The starting design is a 118-residue nanobody set against the bacterial protein PhnB. Its CDR3 lies across strands and a loop of the target and reaches a helix near the C-terminus. CDR1 meets that helix and the tail beyond it, while CDR2 sits by the end of a strand. All structures and binding outcomes here are computational predictions, with no experimental measurement behind them.

Target sequence: MTDPHAYRSAVTPLLVVPDTDAALRFYAEALGAEELFRLTMPDGAVVHAQMLVHGALVMLADENRDHGNLAPTSLGGAPVLMQLTVPDVDAVVARAKASGAEELVPVGDRFYGERAGRIQDPFGHVWIVATVTEKLSTQEMQNRMDEMIAAVAAGDT

Starting nanobody sequence: QVQLVEYGGGSVQAGGYLRLSCVASGSTISKLDVGWYRQAPGKERELVASIFTDGSTYYADSVKGRFTISRDNAKNTVYLQMNSLKPEDTAVYYCAATLDALLPFAYWGQGTQVTVSS

This is the structural model for those sequences.
């Protein structure tokens, strides 16, 4: 029997941004995000929003300095990195870059069985975007890392 | 065992150029992602440019169009060509390498001083 709550997570990220309306537009264009709903004040200010990013729930809210809710651009860094697992990392990253994201680490094949890269969005949030290419055990990952370390060391000795 | 040594630092007038070299020993530089970092007095160390194992590159906004990173695998060396130098480029420049740029592992050189006078 399929649990109707199978998509609820015990932990749901809330991304703090300078302008939730602008962020919703960016994430829709860049990441194909689907807005679920937003709550607005009478003046039109968006005070809360939720979206699906490749089927995962992500919340958005504006910066609130009085409560210490700061966007990465106000902090000078992102204390949390978001992992986004997708069917085609190359297409997702290309689309995000065309929409204004900066590629910090290029997409490439990683020893732990993913094709992955790292991007930063205009609000300063950092996304590790990945496609699973191999299902590896912990031991297999460790063996590959050990082999890479050995290959590097053997090159000049 | 793995060693990185920077060469090519020095003093130049603003508008000048320098080429830094990062020579690896005890390692094969082509199997590593390599970055150049710099640290001016009283400032945090910052990434300037990277060259990845697939040959792609990254440049900080402050140096785009002026600096070029490249690799010569036969010499086990990564270069940083620095053109149109400005006084704000004055810093100790460090070469660093990692097994994977998504991981924190890094091997660091001792640094080389670059001084750009106005």

Numbering runs sequentially along each chain rather than by an antibody scheme. In CDR3, binder L99 touches target M148, I149 and V152, and binder D100 forms a salt bridge with target R110. Binder A101 and L102 share target V105, and binder L103 rests on target F111. In CDR2, binder F52 covers target V105 and P106. Each design is compared with the baseline, the best design so far, and every edit is to the binder.

The first design combines S27→R, Y58→D and L103→F, and is predicted to weaken binding greatly. In the baseline, S27 grazes the target's helix end and tail, Y58 grazes target E102 to L104, and L103 leans on target F111. The variant cannot be placed reliably. An aspartate near target E102 and E103 may be repelled, though any of the edits could be responsible.

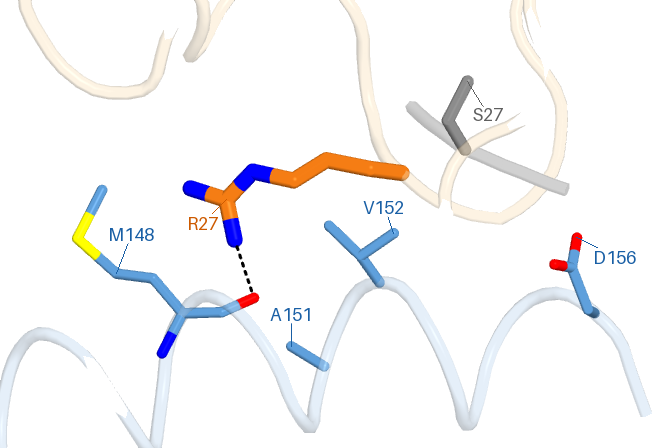
S27→R near target M148, A151, V152 and D156, with the old side chain in gray, the new one in orange and target residues in blue. Dashes in these pictures mark polar contacts in a single prediction; the description keeps to bonds found in a majority of the models.

Together, the CDR2 edits F52→I, S56→P and Y58→N are predicted to impair binding severely. No dependable pose emerges. The design gives up the ring over target V105 and P106 and the ring beside target L104, while proline restricts the loop's backbone. Their separate effects are unresolved.

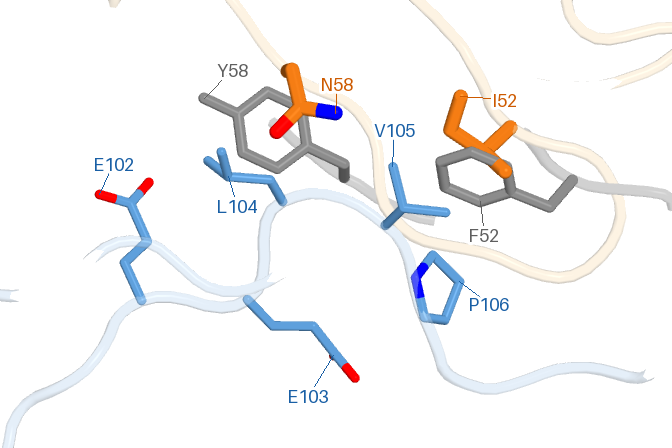
F52→I and Y58→N beside target E102 through P106.

In CDR1, G26→D, S27→V and L32→T are predicted to weaken binding. Baseline G26 makes a backbone hydrogen bond to target D156, and L32 touches target V152. The new placement is uncertain, but an acid beside target D156 and a shorter side chain at 32 are both plausible costs.

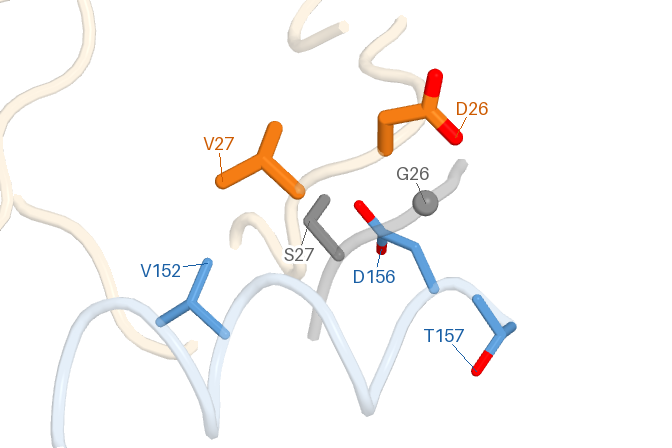
G26→D and S27→V near target V152, D156 and T157.

G26→K alone is predicted to strengthen binding. The glycine's backbone hydrogen bond gives way to lysine lying against target D156. A long, positive side chain probably suits this acidic tail, although no salt bridge is seen. This design becomes the baseline.

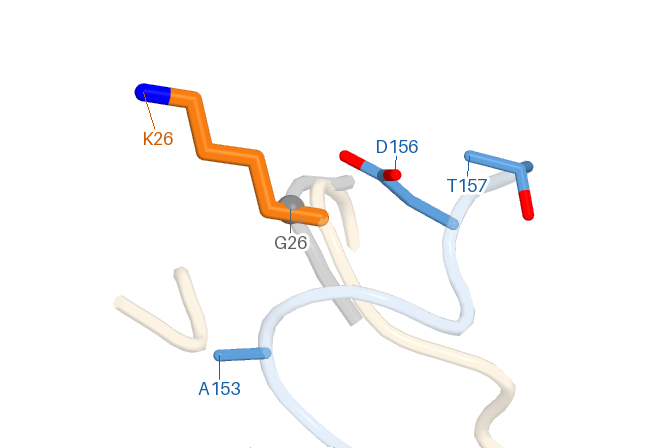
G26→K with target A153, D156 and T157.

The CDR3 edit L103→M is predicted to impair binding. In the current baseline, leucine touches both target F111 and Y112, whereas methionine keeps only F111. The branched side chain seems to fit this aromatic pair better, and L103 stays.

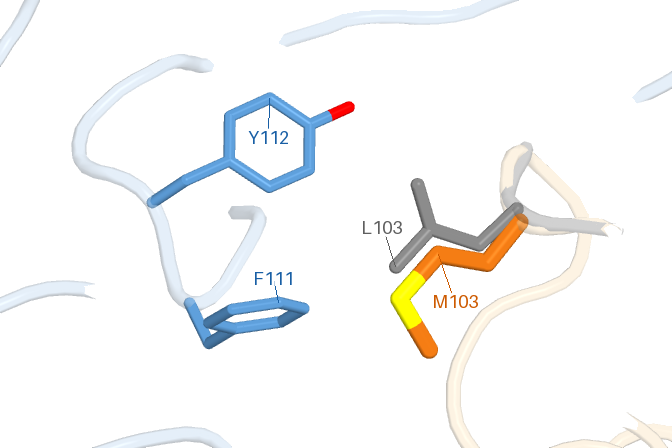
L103→M against target F111 and Y112.

Next door, L102→M leaves predicted binding about the same. Methionine retains contact with target V105, R110 and G117 and the backbone hydrogen bond to target R118. It reaches target I128 but loses A116 and some contact with R118, and binder T28 loses a hydrogen bond to target G155. The site appears to accept either hydrophobic residue, and the baseline stands.

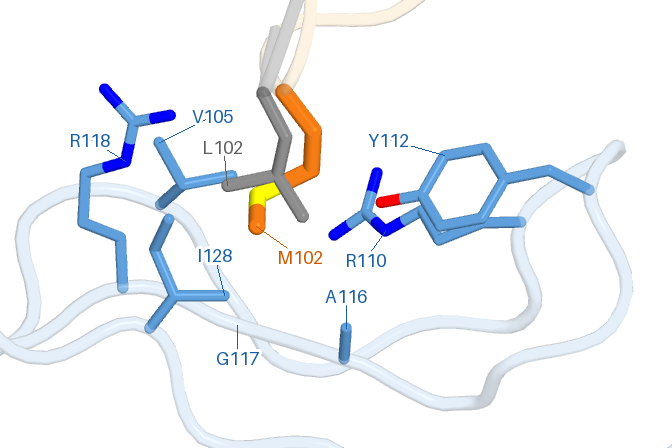
L102→M among target V105, R110, A116, G117, R118 and I128.

Combining S27→Q, D100→E and L102→M is predicted to improve binding. The longer E100 keeps the salt bridge to target R110 and also touches target F111. M102 sits as it does when introduced alone, and Q27 only brushes target G155 and D156. Binder T28 trades its hydrogen bond for contact with target V152. Since L102→M is neutral by itself, the gain probably involves the other edits or the combination. All three enter the baseline.

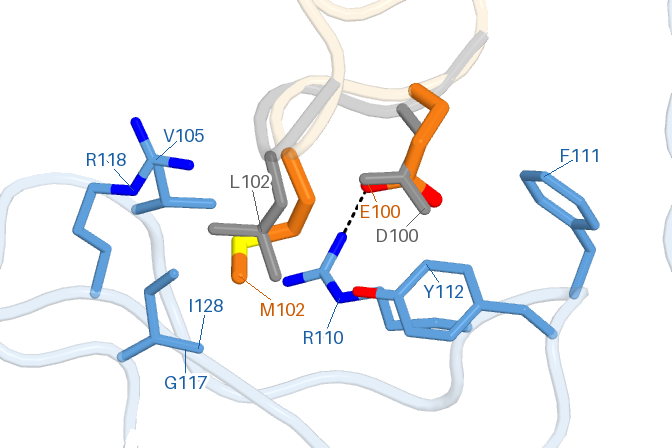
L102→M and D100→E near target V105, R110, F111, R118 and I128.

With L32→M in CDR1, predicted binding is essentially unchanged. Leucine touches target V152, while methionine finds no consistent partner, suggesting that this contact contributes little. The edit is not adopted here.

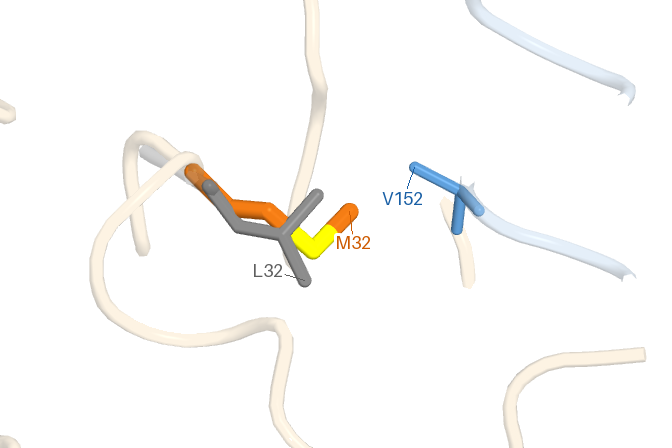
L32→M near target V152.

A design carrying Q27→Y, T28→N and F52→W is predicted to weaken binding sharply. Y27 gains contact with target A151 and V152, but N28 loses the threonine's hold on target V152 and G155. W52 keeps target P106 and loses V105. Around target E102, binder Y58 gains a hydrogen bond, while a salt bridge from binder K64 and a like-charge approach by binder D61 both disappear. The lost nonpolar contacts may outweigh the additions.

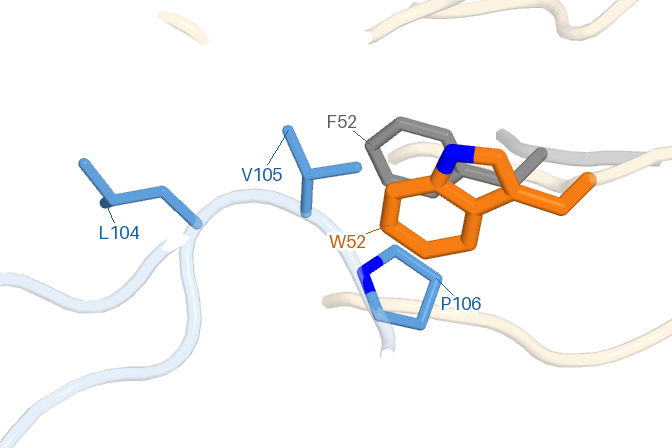
F52→W beside target L104, V105 and P106.

On its own, S56→R in CDR2 is predicted to impair binding greatly. The serine only skims target P106, yet the arginine variant has no reliable pose. There may be too little room for a long, charged side chain, though the contacts do not establish the cause.

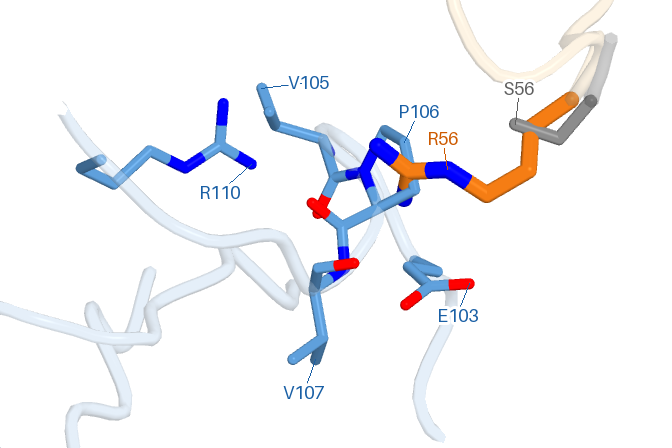
S56→R laid onto the baseline's pose, near target E103, V105, P106, V107 and R110.

Y58→F, A101→Y and Y107→V together are predicted to weaken binding substantially. In the baseline, Y58 lies against target E102 and L104, and in CDR3, A101 meets target V105 and Y107 meets target V152. The variant's position is unresolved. It loses a hydroxyl near an acid, adds a ring where a methyl group fits, and removes a ring from the helix, any of which could matter.

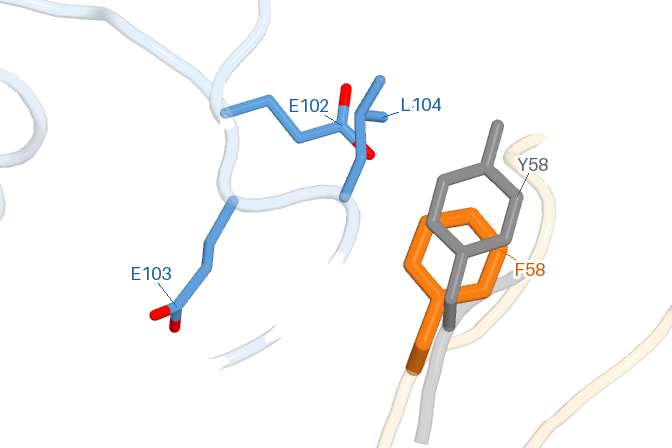
Y58→F beside target E102, E103 and L104.

The set K26→Y, K31→R and F52→Y is predicted to impair binding heavily. Baseline K26 now touches target A153 and hydrogen-bonds to its backbone, while K31 scarcely reaches target A151. With no trustworthy model of the variant, the loss of the lysine at 26 and the added hydroxyl by nonpolar target V105 and P106 both remain suspects.

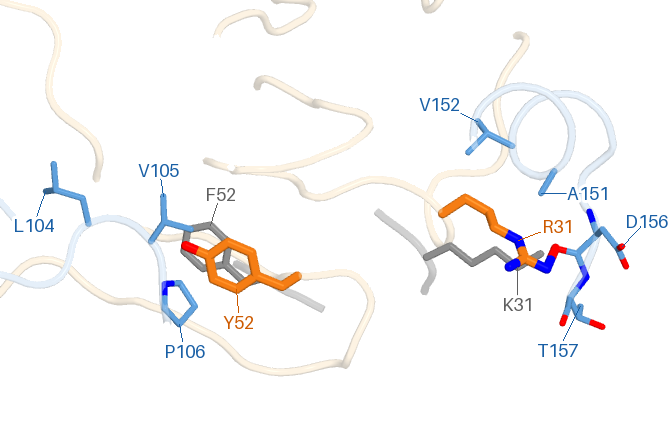
K31→R and F52→Y with target V105, P106, A151, V152 and D156.

The single CDR3 edit L99→Y is predicted to weaken binding drastically. Leucine nestles against target M148 and I149, and the tyrosine variant fails to settle into a clear pose. This hydrophobic face of the helix probably accommodates a compact aliphatic group better than a large ring.

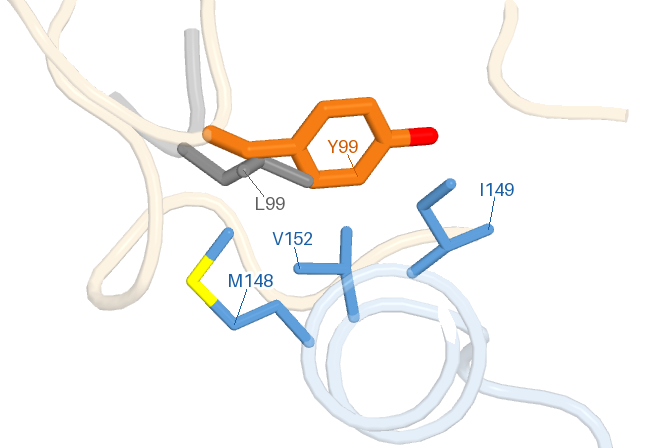
L99→Y against target M148, I149 and V152.

Reverting with E100→D makes little difference to predicted binding. Aspartate loses the contact with target F111 but preserves the salt bridge to target R110. The charge pair therefore seems more important than side-chain length, and the extra contact is unlikely to explain the earlier gain by itself. The baseline keeps E100.

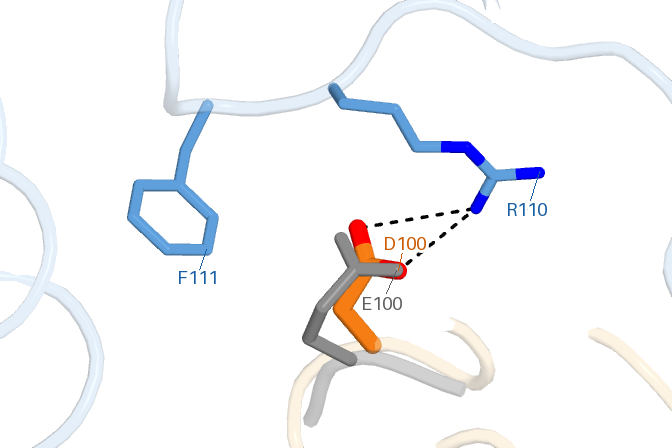
E100→D with target R110 and F111.

T28→V, L32→M and Y58→R are together predicted to strengthen binding. R58 forms a salt bridge with target E102 and keeps the contact with target L104. Binder K64 no longer pairs with that glutamate, and binder D61 no longer sits close to it. V28 retains target V152 but not G155, and M32 again has no steady partner. Binder K26 and Q27 gain contact with target T157, Q27 also through a hydrogen bond to its backbone. Better charge matching and a closer fit to the tail are both plausible explanations, but neither is isolated. All three edits are carried forward.

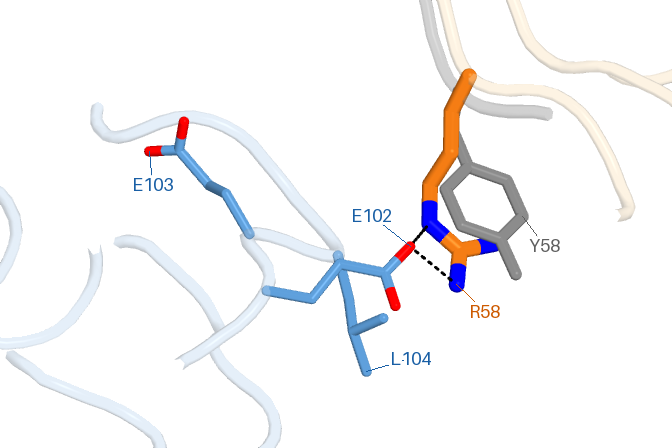
Y58→R beside target E102, E103 and L104.

Introducing F52→W, S56→N and L99→W is predicted to impair binding severely. W99 extends the leucine's contacts with target M148 and V152 to F111, M145 and I149. W52 adds target L104, and N56 still just grazes target P106. However, binder K26 loses target T157, and binder Q27 loses its contact and backbone hydrogen bond with target D156. The bulky rings may shift the nanobody and loosen CDR1, so broader contact need not mean a better fit.

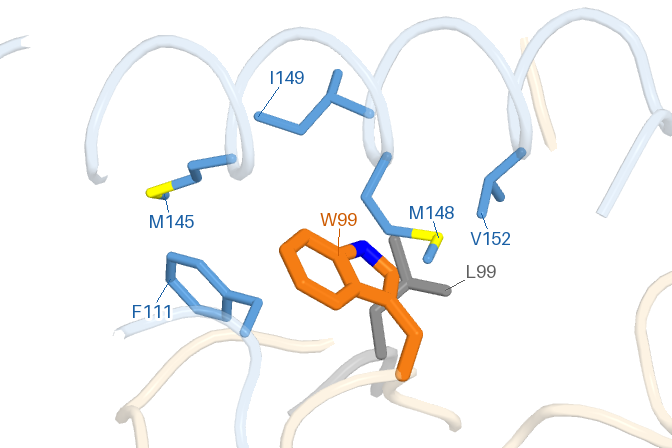
L99→W among target F111, M145, M148, I149 and V152.

By itself, F52→I is predicted to weaken binding greatly. Isoleucine touches target P106 but not V105. Binder R58 gains a hydrogen bond to the backbone of target E103, while binder Q27 loses its bond to target T157 and binder E100 loses target Y112. Phenylalanine's flat ring appears to span the valine and proline in a way that steadies the wider interface, so it stays.

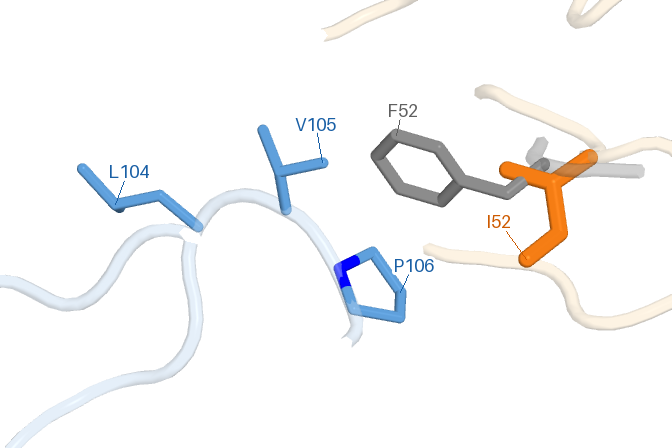
F52→I beside target L104, V105 and P106.

The best design overall carries G26→K, S27→Q, T28→V, L32→M, Y58→R, D100→E and L102→M. It is predicted to bind far more strongly than the starting design, and its interface is modelled with confidence.

Final nanobody sequence: QVQLVEYGGGSVQAGGYLRLSCVASKQVISKMDVGWYRQAPGKERELVASIFTDGSTRYADSVKGRFTISRDNAKNTVYLQMNSLKPEDTAVYYCAATLEAMLPFAYWGQGTQVTVSS

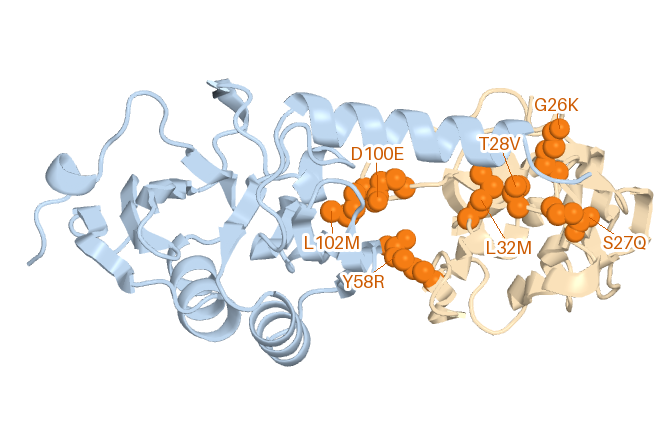
The whole final complex, with the target in pale blue, the binder in pale orange and side chains that differ from the start as orange spheres.

For this target, the predictions favor a closely fitted hydrophobic center. Binder position 52 is best served by phenylalanine over target V105 and P106, position 99 by leucine on the helix, and position 103 by leucine against target F111. Position 102 takes leucine or methionine, with its backbone bonded to target R118. Around this center they favor complementary charge: either acid at 100 for target R110, and lysine at 26 by the acidic tail. Arginine at 58 for target E102, glutamine at 27 along the tail and valine at 28 on target V152 are supported only in combination.

The predictions argue against isoleucine at 52, arginine at 56, tyrosine at 99 and methionine at 103, each unfavorable alone. Larger rings at 52 or 101, tryptophan at 99, and acids at 26 or 58 also call for caution, although they appear only alongside other edits.